# Mutating a minibinder against a bacterial-like globin

The target was a bacterial-like globin from Methanomicrobia.

Target sequence: MAGTLYERLGGYSVIAAVVDGLMARIAEDKRLAKYFAGHGDNSKKRLRQMLVEMICQLTRGPCFYLGRDMSTVHKGLGINGSEWQVFITHLIGELDSFAVPDEEQKDLLKLLNSIKNDIVEAP

Starting binder sequence: MKSLTEQTQEAIAARGHTTKPESVKAYLDEAEDAQEENGPEAYDEFLLEYLSDEAAEVFLDVVHAN

Structure prediction before any mutation:
Amino acid sequence: MAGTLYERLGGYSVIAAVVDGLMARIAEDKRLAKYFAGHGDNSKKRLRQMLVEMICQLTRGPCFYLGRDMSTVHKGLGINGSEWQVFITHLIGELDSFAVPDEEQKDLLKLLNSIKNDIVEAP
Amino acid sequence: MKSLTEQTQEAIAARGHTTKPESVKAYLDEAEDAQEENGPEAYDEFLLEYLSDEAAEVFLDVVHAN
């Protein structure tokens, strides 16, 4: 078995579909809505592409994340650990809906936890 | 003639990277929104603020070429 996590998740199309569902859930979650205030349609499209490309690259897919580093783009937002967990819970829900196996989910969550401290600024 | 999106993708590919045209276009489209809302300097300011240093160099070179 020589597959990257990217391949084991189902490649670009599955990652993109998971991100689309995730962003729809986040957009309607009152606990996270403040981080999307003032975003227009093009800003939401960029955020969608940024998240798809980030996950693709993080999982060793054939992608190049164009954006600024995680700590710079999140600096000053005051995201806390509870809000991070809400984000993760929505992601798990989408991965389950695509029948992503538990092992692949755990591997992705480990990678996301490795960048958590660049995003979460408050307890 | 190649679009800015296509030219920018090709410039990124010349650096050995692969990106989707949708990703490039998303940044260019939002930069246009910033310019419309905040004036002519906001286009470049947006690209510099939200792109990595490497990507911003490529985008700005393409945008400003004649």
């Amino acid at each position: 078995m020589a597959g990257t996590l990217y391949e084991r998740l189902g490649g670009y199309s599955v990652i993109a579909a998971v991100v689309d569902g995730l962003m729809a859930r986040i957009a309607e979650d009152k606990r996270l809505a403040k981080y999307f205030a003032g975003h227009g349609d093009n800003s939401k499209k960029r955020l969608r592409q940024m998240l798809v490309e980030m996950i693709c690259q993080l999982t060793r897919g054939p992608c190049f994340y164009l954006g600024r580093d995680m700590s710079t783009v999140h600096k000053g937002l005051g995201i806390n650990g509870s809000e991070w967990q809400v984000f993760i819970t929505h992601l798990i829900g989408e991965l389950d809906s695509f029948a992503v196996p538990d092992e692949e989910q755990k591997d992705l969550l480990k990678l996301l936890n490795s960048i958590k401290n660049d995003i979460v600024e408050a307890p | 003639m190649k679009s800015l999106t296509e030219q920018t993708q090709e410039a990124i590919a010349a650096r050995g990277h692969t990106t989707k045209p949708e990703s490039v276009k998303a940044y260019l489209d939002e930069a246009e929104d910033a310019q419309e809302e905040n004036g002519p300097e906001a286009y470049d300011e947006f690209l510099l603020e939200y792109l990595s240093d490497e990507a911003a160099e490529v985008f700005l070179d393409v945008v400003h070429a004649n």

Every structure and binding outcome here was computed, not measured.

## S23T and A55Q

It seemed that S23T and A55Q, placed in the starting binder, were very unfavorable to predicted binding. Binder S23 had hydrogen-bonded to target Q49 and E53, and binder A55 had rested against target L66. Larger side chains may have crowded these spots, but the variant could not be placed reliably on the target.

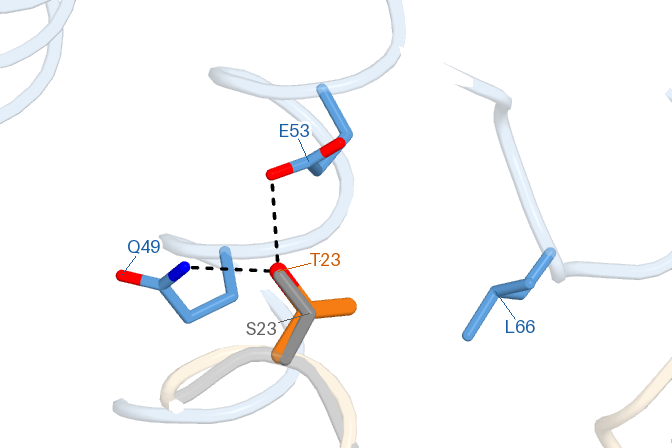
S23T near target Q49, E53 and L66, with the old side chain gray, the new one orange and target residues blue. Here and below, any dashes link polar atoms that lie close in one sampled model; the text follows the consensus of the predictions, so the two can differ.

## L48V and E49D

The L48V and E49D variant's predicted affinity stayed about level with the starting design's, so we kept the original. Both positions, in binder helix 3, hydrogen-bonded to target R68 through their backbone, before and after. That is probably why shorter side chains mattered so little.

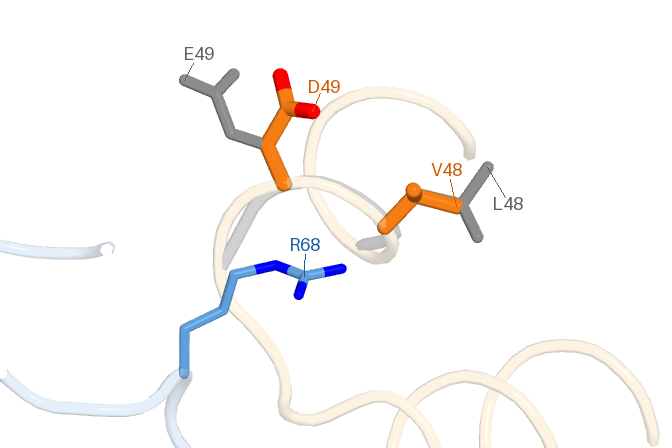
L48V and E49D beside target R68.

## L51Q and S52H

As far as predicted binding went, L51Q with S52H was highly detrimental. In this binder loop, L51 had packed against target L66, and S52 had made a backbone hydrogen bond with it. Polar glutamine and bulky histidine may have suited that greasy neighbor poorly, though no trustworthy complex emerged to show it.

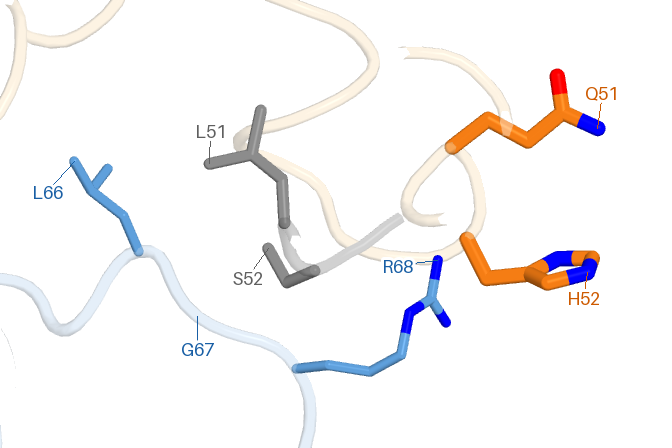
L51Q and S52H, laid onto the earlier design's pose, near target L66, G67 and R68.

## I12F and Y50F

Now, when it came to I12F and Y50F, predicted binding got better, and this became the best design so far. In binder helix 1, I12 had only grazed target F64 and L66, whereas phenylalanine packed against both. Binder F50 kept the tyrosine's packing on target R46 and its backbone bond to target R68. The fuller hydrophobic contact is a plausible explanation, but the mutations were not tested separately.

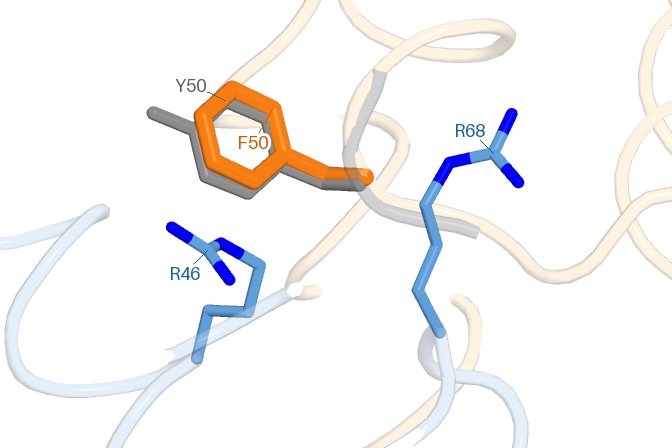
Y50F beside target R46 and R68.

## E49K and F50N

We tried E49K with F50N; binding rose, according to the model, and both were carried forward. Binder K49 kept the backbone bond to target R68. Binder N50 still lay against target R46 but lost its own backbone bond to R68. These contacts don't explain the gain, though they suggest that position 50 did not need a ring.

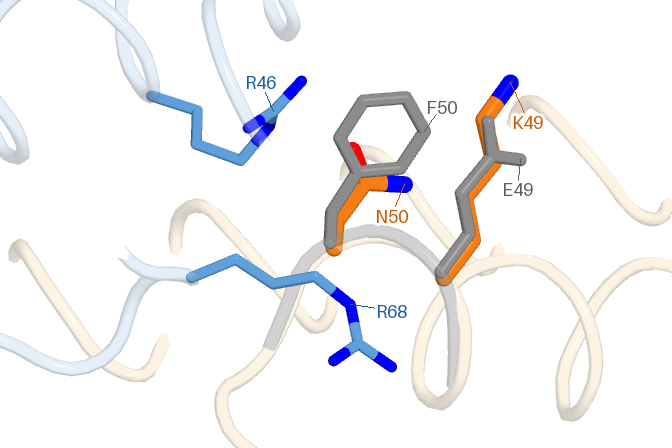
F50N and E49K with target R46 and R68.

## K20S and E41D

K20S and E41D, placed in the best design so far, seemed inconsequential for predicted binding, and we kept neither. In the loop before helix 2, binder K20 had leaned on target Y12; serine hydrogen-bonded to target E53 instead, perhaps an even trade. Binder position 41 had no lasting contact with the target either way.

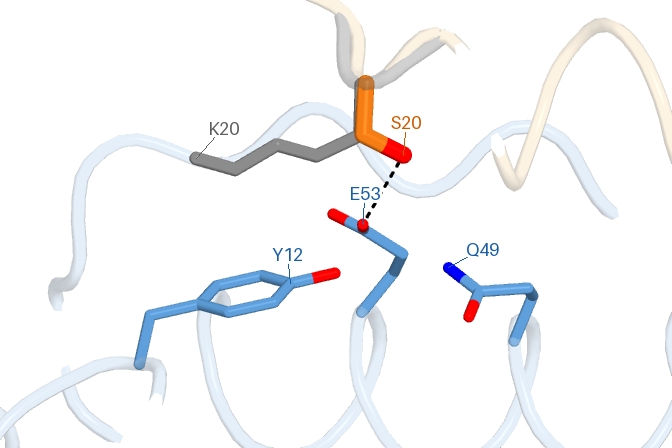
K20S among target Y12, Q49 and E53.

## E30Q and S52I

The E30Q and S52I variant's predicted affinity sank far below that of the best design so far. In binder helix 2, E30 had formed a salt bridge with target R46 and a hydrogen bond with target S43. Uncharged glutamine stayed in place but hydrogen-bonded only to R46. Binder I52 added packing on target F64 and L66, while binder T19 and A55 lost their respective contacts with those residues. Lost charge and crowding could both have contributed.

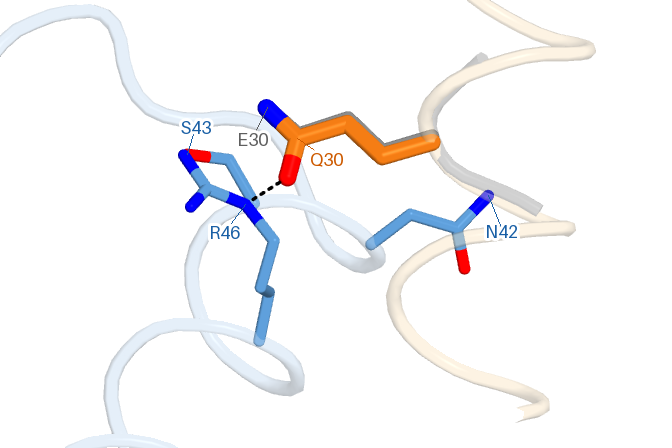
E30Q facing target N42, S43 and R46.

## L48I and D53E

As far as predicted binding went, L48I with D53E was roughly neutral, and we left both behind. Binder I48 preserved the backbone bond to target R68. In binder helix 4, D53 had formed a salt bridge with that arginine, which the longer glutamate did not maintain. This bridge therefore looked dispensable.

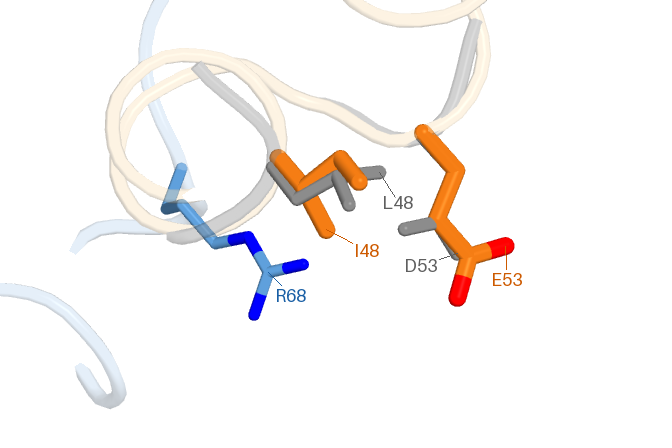
L48I and D53E near target R68.

## F12E, Y27D and N50Q

With F12E, Y27D and N50Q, predicted binding got much worse. Binder F12 had covered target F64 and L66, binder Y27 had packed on target R46 and L66, and binder N50 had touched R46. The variant found no dependable docking position. Putting acids in place of rings beside hydrophobic L66 was a likely cause.

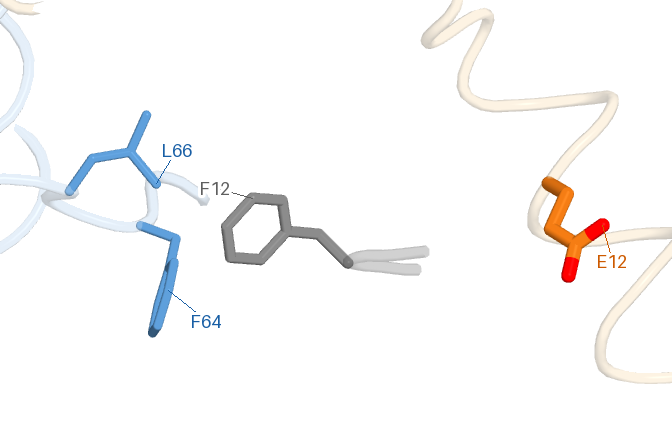
F12E, laid onto the earlier design's pose, near target F64 and L66.

## F46Y, L48V and L51S

Next came F46Y, L48V and L51S; modelled binding dropped. Binder Y46 hydrogen-bonded to target R46, where phenylalanine had packed. Binder S51 gave up leucine's contact with target L66 and made a backbone bond to target R68, as binder V48 still did. Binder E30 and N50 also stopped packing on R46, and binder F59 on L66. Since L48V had appeared harmless earlier, the lost packing seems the better explanation.

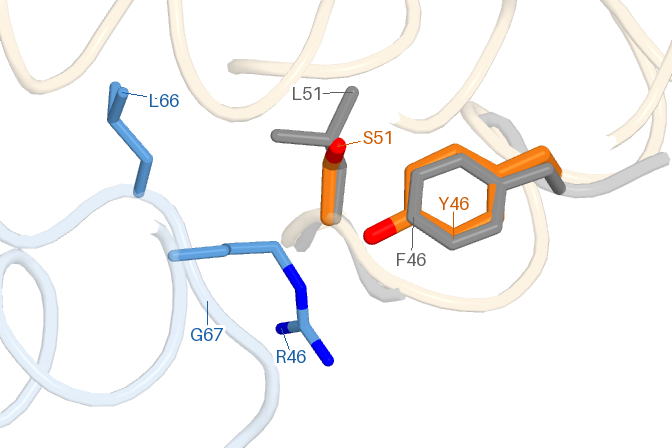
L51S and F46Y with target R46, L66 and G67.

## E22L and D33P

It seemed that E22L and D33P were strongly unfavorable to predicted binding. Both sat in binder helix 2, where E22 had rested on target Q49 and D33 had hydrogen-bonded to target N42. Proline cannot make that side-chain bond and tends to disrupt helices, but without a reliable complex the cause stayed uncertain.

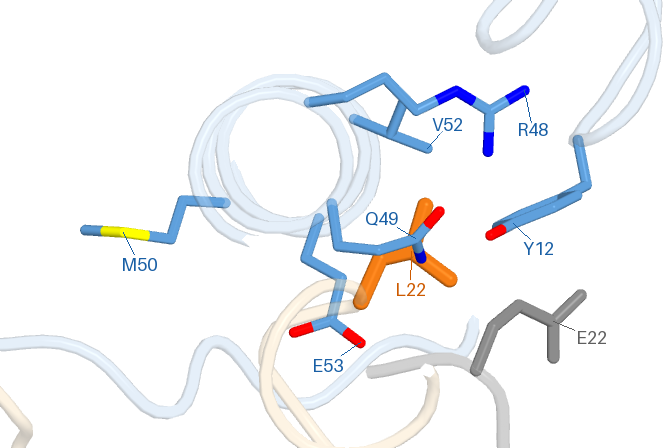
E22L, laid onto the earlier design's pose, near target Y12, Q49 and E53.

## A26M and F46A

The A26M and F46A variant's predicted affinity fell well short of the best design so far. Binder A26 and F46 had both packed on target R46. Methionine reached target Q49 as well, while alanine at 46 lost touch. Binder E22 came away from Q49, and binder Y27 from R46. Adding bulk on one side of the arginine and removing it on another may have unseated helix 2.

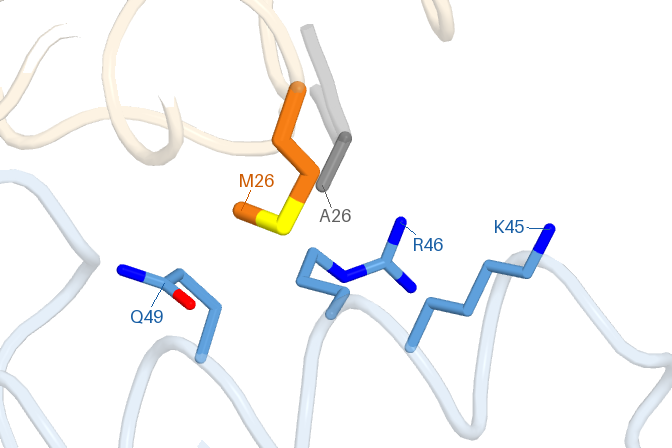
A26M beside target K45, R46 and Q49.

## M1G, T8I and K20H

As far as predicted binding went, M1G, T8I and K20H together were beneficial, and all three entered the best design so far. Binder positions 1 and 8 made no steady contact with the target, before or after. Binder H20 packed on target Y12, as lysine had. Nearby, binder T18 gained packing on target P62 and a backbone bond with target F64. A better-seated loop may have helped, though we cannot credit any single mutation.

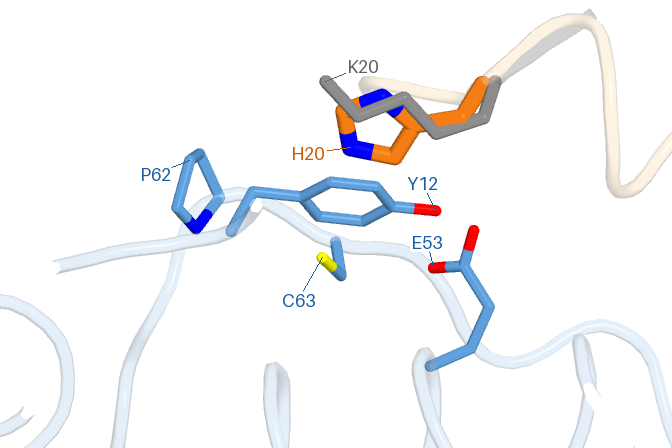
K20H among target Y12, E53, P62 and C63.

## F12H, D29L and E30Y

Now, when it came to F12H, D29L and E30Y, predicted binding got far worse. Binder H12 only brushed target L66, where phenylalanine had packed on both it and F64. Binder L29 lost aspartate's contact with target N42. Binder Y30 lay against target K45 and R46, without the salt bridge or the bond to target S43. Binder A26 and Y27 also left R46, suggesting that helix 2 had shifted.

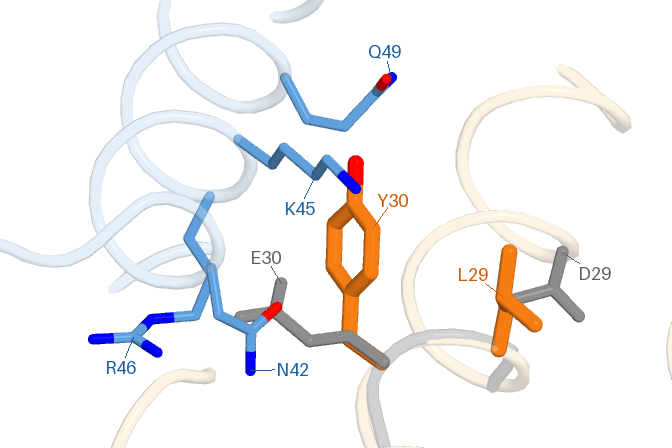
E30Y and D29L near target N42, K45, R46 and Q49, with the old binder laid onto the new pose.

## E30Q and D33S

We tried E30Q with D33S; binding dropped, according to the model. Binder Q30 again traded the salt bridge to target R46 for a hydrogen bond and lost the bond to target S43. Binder S33 still hydrogen-bonded to target N42, but neither it nor binder D29 packed there any longer. This supported a role for the charge at 30, although E30Q was never tested alone.

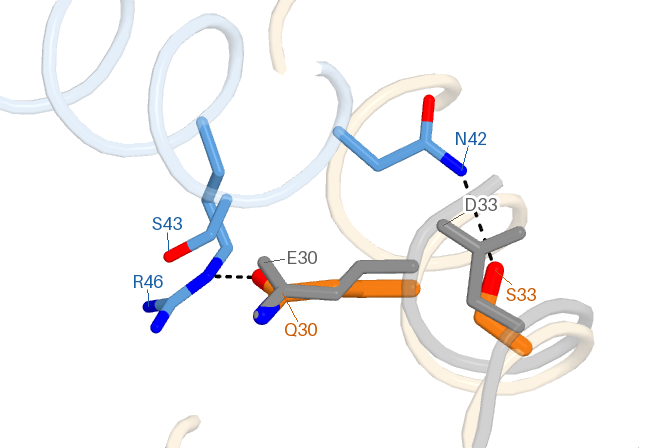
E30Q and D33S facing target N42, S43 and R46.

## T19M, H20I and A26Y

T19M, H20I and A26Y appeared highly unfavorable to predicted binding. Binder M19 packed on target F64 and L66, which threonine had only skimmed. Binder I20 kept target Y12 and added contacts with target P62 and C63. Binder Y26 packed on target Q49 and hydrogen-bonded to the backbone of target R46, where alanine had nestled. But binder Y27 moved from R46 to target Q49 and E53, and binder T18 lost its backbone bond to F64. The new contacts apparently cost the original fit.

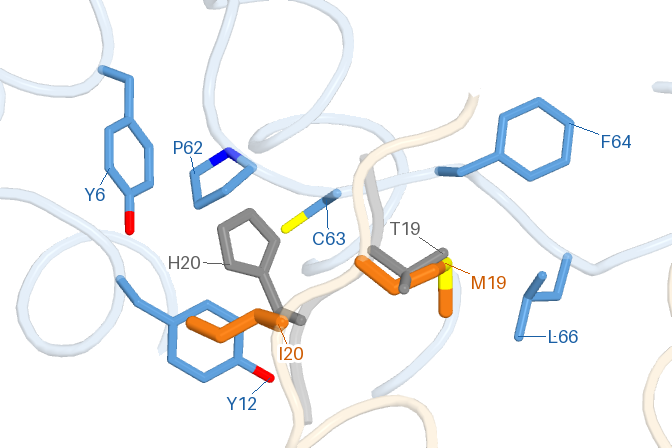
H20I and T19M near target Y12, P62, C63, F64 and L66, with the old binder laid onto the new pose.

## F12V and K49Q

The F12V and K49Q variant's predicted affinity sank far below that of the best design so far. Binder V12 reached target F64 but no longer L66, and binder T18 lost target P62. Binder Q49 retained the backbone bond to target R68. That points, tentatively, to valine being too small to replace the ring.

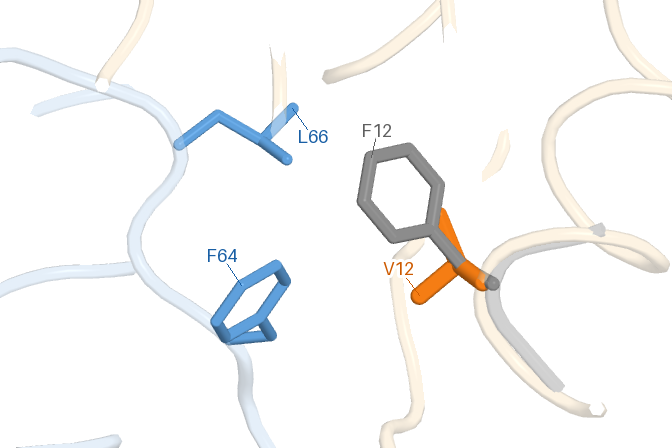
F12V beside target F64 and L66.

## D33T and S52Y

As far as predicted binding went, D33T with S52Y was severely detrimental. Binder T33 kept the hydrogen bond to target N42 but not the packing. Binder Y52 kept serine's backbone bond and added packing on target F64 and L66, while binder A55 lost L66 and binder T18 lost target P62. As with isoleucine, a larger residue at 52 seemed to displace existing contacts.

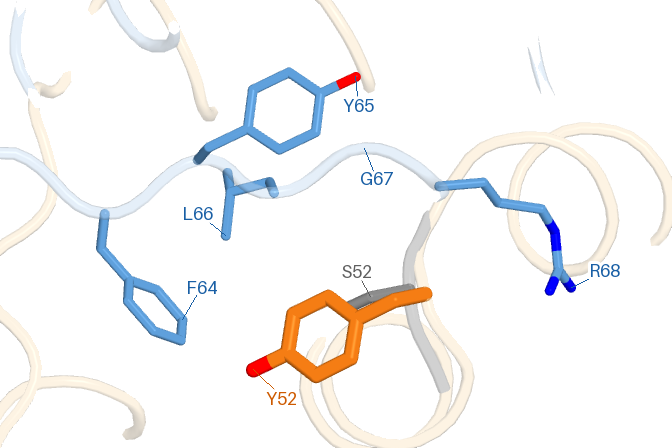
S52Y along target F64, Y65, L66, G67 and R68.

## K49W and A55I

With K49W and A55I, predicted binding got much worse. Binder W49 maintained the backbone bond to target R68. Binder I55 touched target F64 as well as alanine's partner, L66. However, binder F12 lost L66, and binder T18 lost both target P62 and its backbone bond to F64. Isoleucine may have wedged the binder away from this target loop.

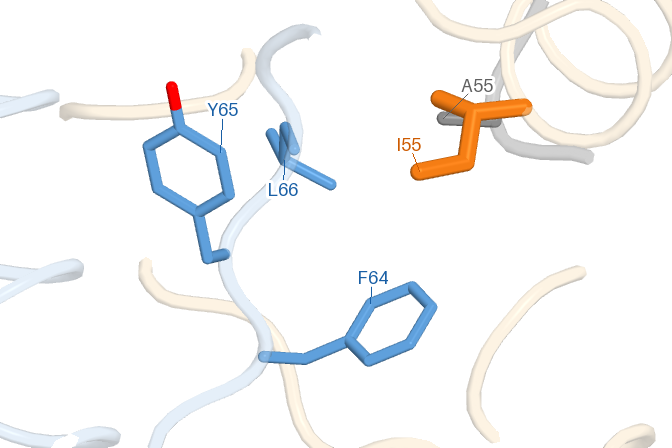
A55I beside target F64, Y65 and L66.

## What this target wants from a binder

The best design overall carried M1G, T8I, I12F, K20H, E49K and Y50N, and was predicted to bind far better than the start, in a confidently modelled complex.

Final binder sequence: GKSLTEQIQEAFAARGHTTHPESVKAYLDEAEDAQEENGPEAYDEFLLKNLSDEAAEVFLDVVHAN

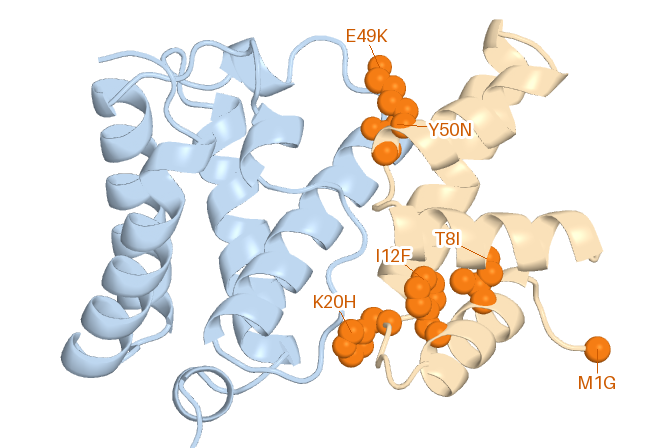
The final complex, with the target pale blue, the binder pale orange and side chains that differ from the start as orange spheres.

So what did the predictions favor? Mutations always came in groups, so preferences at single positions remain inferences.

At the target's loop, they favored hydrophobic cover for F64 and L66: phenylalanine at binder position 12, supported by Y27, L51 and F59, with small residues at 52 and 55. Binder T18 and S52 held this loop through backbone bonds. So did binder positions 48 and 49 at target R68, where conservative changes were tolerated and the salt bridge from binder D53 seemed optional.

At the target's helical face, they favored glutamate at binder position 30 to pair with target R46, with small A26 and aromatic Y27 and F46 packed around that arginine. The best design also kept short polar side chains for hydrogen bonding, binder S23 to target Q49 and E53 and binder D33 to target N42, while binder H20 rested on target Y12.

The predictions argued against removing the charge at binder position 30, putting smaller or polar residues at 12 or 51, placing proline in helix 2, and enlarging 26, 52 or 55. Extra bulk repeatedly made new contacts while established ones disappeared.